The target is the NAD(+)--protein-arginine ADP-ribosyltransferase of Rickettsia.

Target sequence: MYNDDEIDYETAEEILKEIYSLNELEELKKQDGVELEEYVDAYNEAELDDNNSITFREFFALKDFKETGYMRLYDKTKESYEMQRALIILTNDQYQMSQGQVENLTIWRGETREKSEVGIFNIGNEYSTERFMFTTSEQSIINNHMSDELKPHQINIKYEIEMNSPLVGTDISSILNDGEKEIVVLPNTKFEITNVKHEDDHTLCISMKNKPIIYDTWKSNFDLWLSNIEQLVSTNTDISVETYTLGSDALQIDIIT

Starting minibinder: MAKLTPKEFYQLENKIVDVYESRRLGTPPSRDTDDFLSLTDEELYKAFRALKKRYRQQKKEQQ

Folding the sequences together gives this model.
Amino acid sequence: MYNDDEIDYETAEEILKEIYSLNELEELKKQDGVELEEYVDAYNEAELDDNNSITFREFFALKDFKETGYMRLYDKTKESYEMQRALIILTNDQYQMSQGQVENLTIWRGETREKSEVGIFNIGNEYSTERFMFTTSEQSIINNHMSDELKPHQINIKYEIEMNSPLVGTDISSILNDGEKEIVVLPNTKFEITNVKHEDDHTLCISMKNKPIIYDTWKSNFDLWLSNIEQLVSTNTDISVETYTLGSDALQIDIIT
Amino acid sequence: MAKLTPKEFYQLENKIVDVYESRRLGTPPSRDTDDFLSLTDEELYKAFRALKKRYRQQKKEQQ
Repeated sequence: MYNDDEIDYETAEEILKEIYSLNELEELKKQDGVELEEYVDAYNEAELDDNNSITFREFFALKDFKETGYMRLYDKTKESYEMQRALIILTNDQYQMSQGQVENLTIWRGETREKSEVGIFNIGNEYSTERFMFTTSEQSIINNHMSDELKPHQINIKYEIEMNSPLVGTDISSILNDGEKEIVVLPNTKFEITNVKHEDDHTLCISMKNKPIIYDTWKSNFDLWLSNIEQLVSTNTDISVETYTLGSDALQIDIIT
Repeated sequence: MAKLTPKEFYQLENKIVDVYESRRLGTPPSRDTDDFLSLTDEELYKAFRALKKRYRQQKKEQQ
């Protein structure tokens, strides 16, 4: 594990070879467009001079995630688990760097959904993420994720989220220095709905804020989740995971034969 | 040679990702993904890769 700002290409390869076979590294290059030299250069140029604890292993997975890997996040491969591992670890790391202090931050998500697939949103009720949820700190970006030409079975949903804890998710934009202002909210993150409003006939706006997070409870579940993912990575075994639960429940892992 | 707006790019991306993820998670895809439902996972991923490459190249040329 590296806490230093710079590594050479040989060291980067050694780190990756502890995780991936040579065949797996070739497949990342051929099928996913991963160029190790580019990733090493990006890591070294990220200027991690604020005592950021990101390692090259985590940076590699995060950059892969951002380039194309978000498409593969649920493939149940070693690579997909490395990306999930990085997002979970970096959330805890960012919490530690902030010393638990919260900066008021509004994050946004826009989507177009089937009306029949939209749940009921009532003020005061709990909303829980079921998967990694992609958000941005720049409101104008969400317009690109909503349709201007809705069909009768469709609705646009705008989520306005007040973050009261850095444990809500990983700010990947500051690590990658890519200017895209993306925050990835962890699965099973709980919010309270604070407002529900139809802006027009085609747009539902939902305001919510994260429910209080007790760090020791979160950390216990984080440790279990991380342990399960690390076992999946180290065994190189296809494992079906039916349910992710962050909070009171552990990840459910099935082994496929 | 047609240029993609950011909205057109994300709309196509979202449809491809929706089909791909729905197969992994066992959820029904949106009705508007019919153009992609016949594609294999490999074909979907290649389409996704091609779309991203095209959009990134377009952004570089506009700078």

All structures and binding effects described here were computed by a structure prediction model, and none was measured at the bench.

## Candidate 1: R24W

R24W, in the binder's first helix, was predicted to impair binding severely. The arginine had lain against target Y74 and formed a salt bridge with target D75. Tryptophan cannot supply that charge, a plausible cause, although the variant could not be placed reliably. The starting design remained the reference.

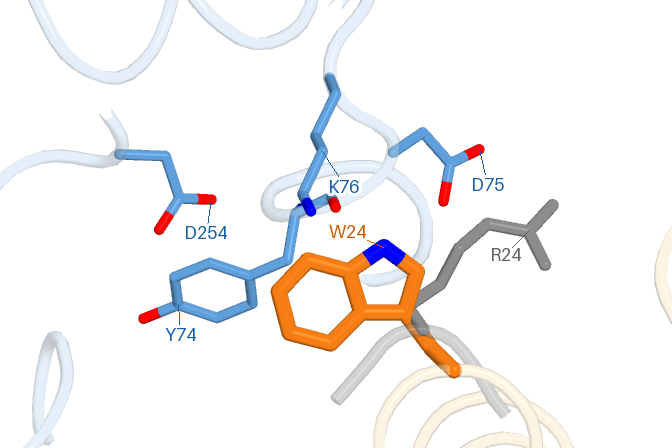
R24W beside target Y74, D75, K76 and D254, with the old side chain gray, the new one orange and target residues blue. Throughout, dashed lines are the polar contacts of just the one model drawn; the text goes by what most predictions agree on, which may be fewer bonds.

## Candidate 2: Q11Y/R24P

The helix 1 swaps Q11Y/R24P gave a large predicted loss and were dropped. Binder Q11 had hydrogen-bonded to the target backbone at N144 and M146. Proline removes the charge that paired with target D75 and tends to break helices, but no trustworthy complex emerged, and the two effects could not be separated.

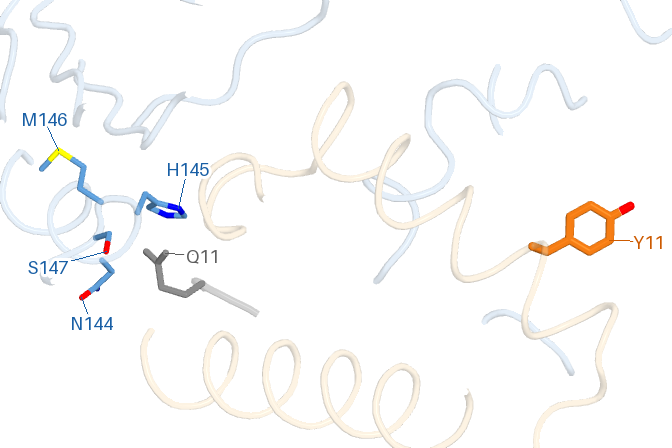
Q11Y, overlaid on the reference pose, near target N144, H145, M146 and S147.

## Candidate 3: R24Y/L25W

R24Y/L25W, at the end of helix 1, badly underperformed the reference in silico. Binder Y24 found no stable partner, while W25 kept the leucine's contact with target R131 but not with Y74. Every replacement of R24 had now accompanied a large loss, suggesting that its salt bridge mattered.

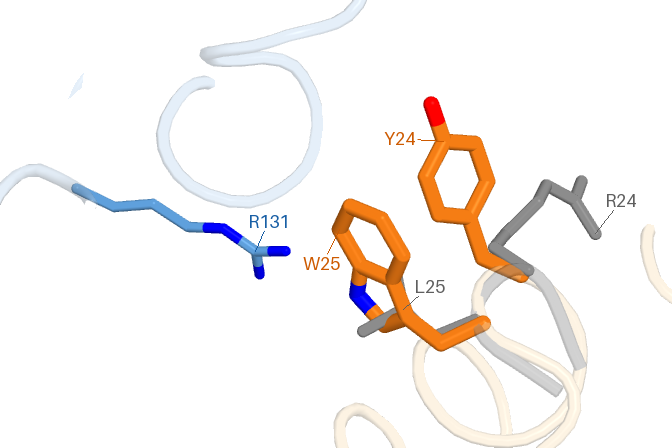
R24Y/L25W with target R131, the old binder overlaid on the new pose.

## Candidate 4: N14G/L25H

With N14G/L25H, the binder was predicted to bind far more weakly, so the reference stood. In helix 1, N14 had only grazed target H145, and L25 had rested on target Y74 and R131. Glycine may have loosened the helix, and histidine is more polar than leucine, but the modelled placement was too uncertain to support either explanation.

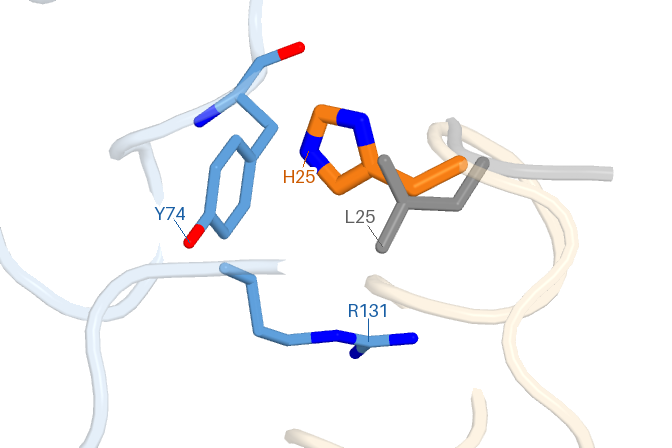
L25H, overlaid on the reference pose, beside target Y74 and R131.

## Candidate 5: E13D/R49Y

E13D/R49Y was predicted to improve binding and became the reference. On helix 1, the shorter D13 preserved both the hydrogen bond and the packing with target Y70. On helix 2, R49 had bonded to the backbone of target Q31 and touched target D32 and T68. Y49 instead lay against target Q31 and T68 and hydrogen-bonded to target R72.

A neutral ring may suit the neighborhood of that arginine better than another positive charge, though neither swap was tested alone. Elsewhere, binder D18 and S22 engaged target R131, while binder Y45 lost its packing on target M71.

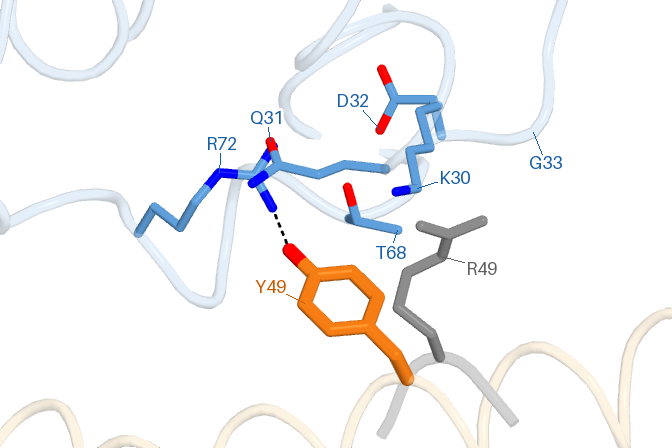
R49Y among target Q31, D32, T68 and R72.

## Candidate 6: F48Y/Y49Q

A large predicted loss followed F48Y/Y49Q in helix 2, and the pair was discarded. Y48 retained the phenylalanine's contacts with target T68, Y70 and M71, adding a hydrogen bond to Y70. Q49, however, only brushed target K30 and Q31, giving up T68 and R72. That points toward the missing ring at position 49, without clearing the new hydroxyl at 48.

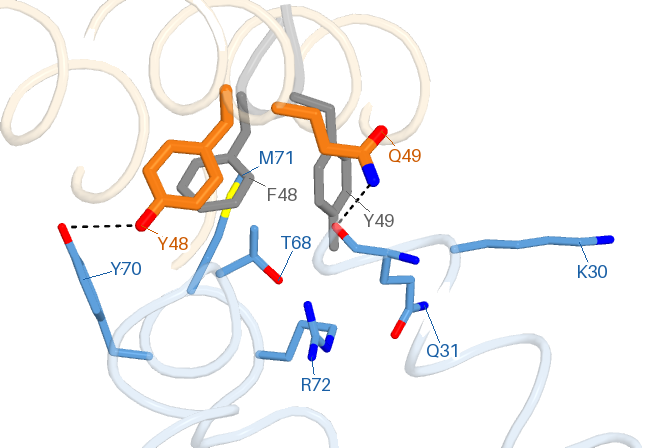
F48Y/Y49Q with target K30, Q31, T68, Y70, M71 and R72.

## Candidate 7: E21H

E21H, in helix 1, outperformed the reference in silico and was carried forward alongside E13D/R49Y. The glutamate had formed a salt bridge with target R131. Histidine gave that up, stayed against target Y74 and hydrogen-bonded to the target backbone at Y70 and M71. Such backbone bonds may seat the helix more precisely, and binder D18 still offered target R131 a countercharge.

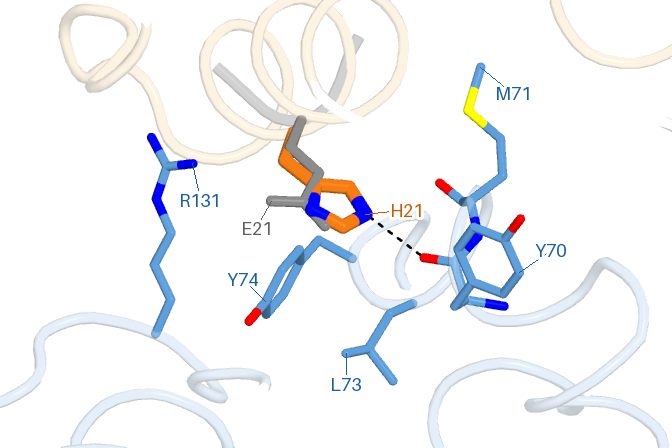
E21H among target Y70, M71, L73, Y74 and R131.

## Candidate 8: Y49F/R56V

The helix 2 pair Y49F/R56V left predicted binding essentially unchanged and was not kept. F49 still touched target Q31 but lost target T68 and the hydrogen bond to R72. R56, by now bonded to the backbone of target D32, gave way to a valine with no lasting contact. Binder Y45 picked up hydrogen bonds to target Q31 and R72, perhaps compensating for the missing hydroxyl.

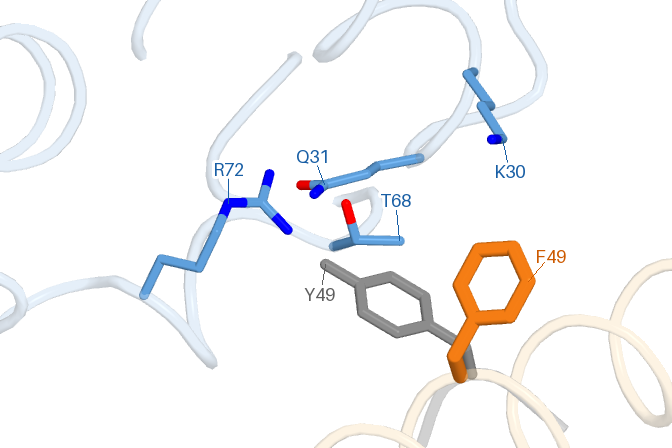
Y49F beside target K30, Q31, T68 and R72.

## Candidate 9: R31P

R31P, in the loop between the binder's helices, performed about like the reference in silico and did not replace it. The arginine had bonded to the target backbone at G110 and H145, but sat near the positive charge of target R109. Proline instead lay along target T112, R113 and E114, its backbone bonding to target Q154. Lost bonds may have been offset by new packing and less repulsion.

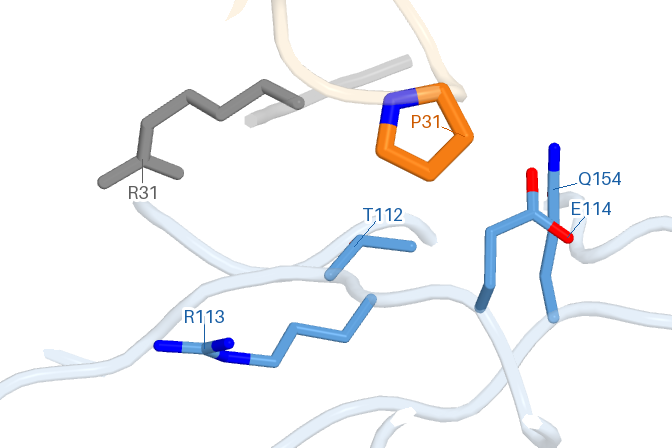
R31P with target T112, R113, E114 and Q154, the old binder overlaid on the new pose.

## Candidate 10: D34E

The loop swap D34E brought neither a clear predicted gain nor a loss, and was set aside. The aspartate had sat near target E114, another acid, whereas the longer glutamate reached target K151 to form a salt bridge. Exposed ion pairs often contribute little, and binder R31 also rearranged, losing its bond to target G110.

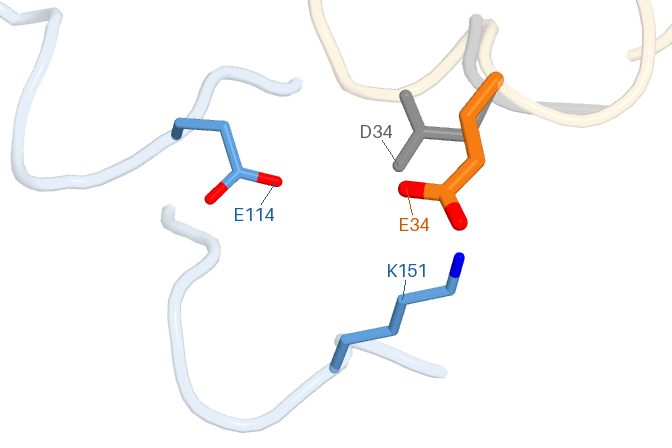
D34E with target E114 and K151.

## Candidate 11: T27I

Predicted binding held roughly level with T27I, so the reference stayed. This loop threonine had hydrogen-bonded to target R131, and isoleucine made a nonpolar contact with the same residue. Either kind of contact appeared acceptable there.

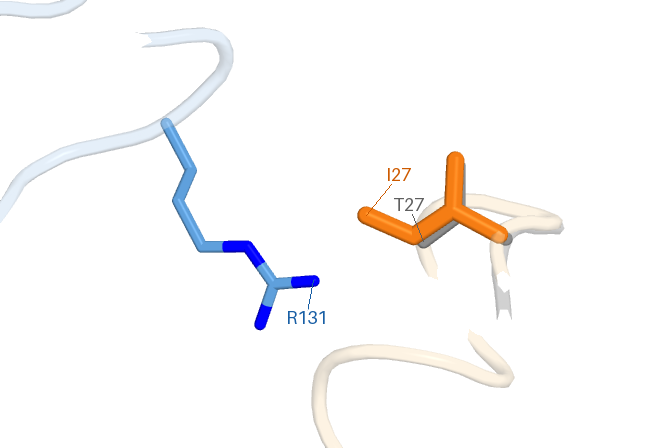
T27I beside target R131.

## Candidate 12: R56L

R56L, late in helix 2, was predicted to be about neutral and was not adopted. The hydrogen bond to the backbone of target D32 disappeared and leucine found no consistent partner, while binder K52 gained contact with target T68. Together with candidate 8, this suggested that R56 contributed little.

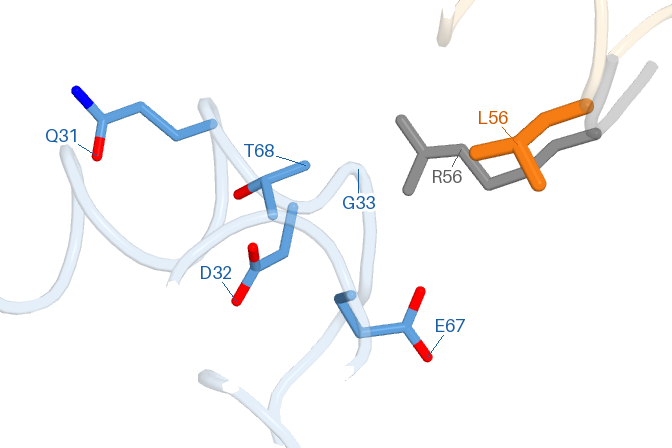
R56L with target Q31, D32, G33, E67 and T68.

## Candidate 13: Y45W/F48I

Y45W/F48I was predicted to impair binding sharply and was rejected. On helix 2, Y45 had covered target M71 and R72, and F48 had spanned target T68, Y70 and M71. Each replacement reached only M71. A branched isoleucine probably cannot cover the surface that a flat ring does, though the bulkier tryptophan may share responsibility.

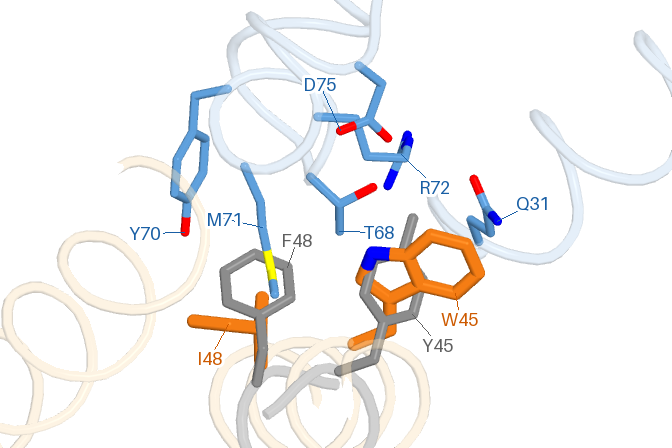
Y45W/F48I among target T68, Y70, M71 and R72.

## Candidate 14: V17Y

The V17Y variant was predicted to bind much more weakly and went no further. Midway along helix 1, valine had fitted against target Y70 and M71. Tyrosine kept both and also reached target F134, but binder H21 lost its bond to the target Y70 backbone, and binder L25 left target Y74. The larger ring seems to have gained its contact by displacing the neighboring stretch of helix.

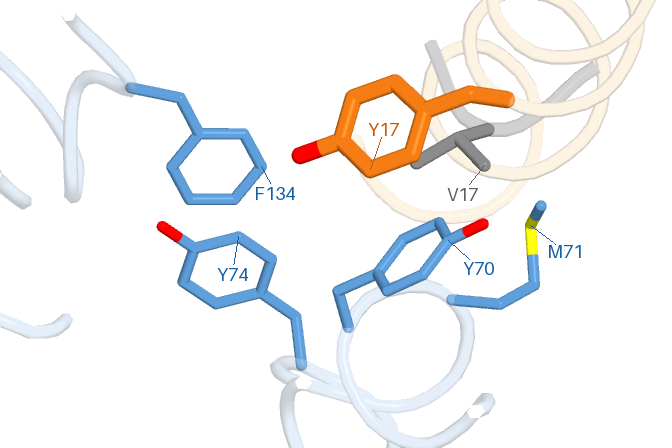
V17Y among target Y70, M71, Y74 and F134.

## Candidate 15: K7V/F48M

K7V/F48M underperformed heavily in silico, leaving the reference in place. Early in helix 1, K7 had bonded to the target backbone at N143 and M146 and paired with target D148. Valine, short and uncharged, merely touched target N144. On helix 2, M48 kept target M71 but lost T68 and Y70. Either swap could account for the decline.

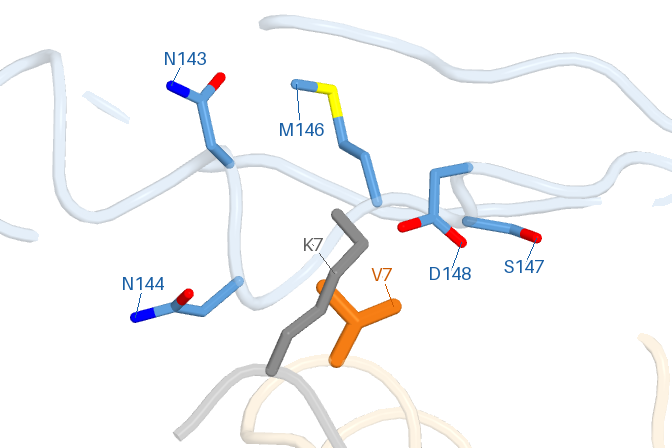
K7V near target N143, N144, M146, S147 and D148.

## The resulting design

The best design was candidate 7, carrying E13D/E21H/R49Y, which was predicted to bind far more tightly than the start and had a confidently modelled interface.

Final sequence: MAKLTPKEFYQLDNKIVDVYHSRRLGTPPSRDTDDFLSLTDEELYKAFYALKKRYRQQKKEQQ

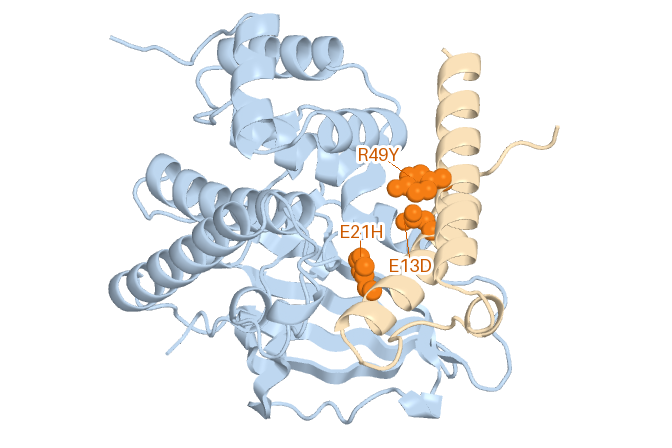
The final complex, with the target pale blue, the binder pale orange and the side chains changed by E13D/E21H/R49Y as orange spheres.

The predictions favored a close fit around target Y70, M71 and Y74. On binder helix 1, that meant a compact hydrophobic residue at 17, histidine at 21 to bond with the target backbone, and arginine at 24 facing target D75. Single swaps supported each of these choices.

On the less direct evidence of paired swaps, they favored phenylalanine at binder position 48, tyrosine at 45 and an aromatic ring at 49, with aspartate accommodated at 13. They also pointed to keeping binder L25 against target Y74, and binder K7 and Q11 as polar partners for the target's N143 to D148 stretch.

Binder positions 27, 31, 34 and 56 tolerated the swaps tried, with no clear predicted gain. The changes to avoid, by these predictions, were extra bulk at 17, loss of the charge at 24 and, more tentatively, loss of the charge at 7 or of the rings at 48 and 49.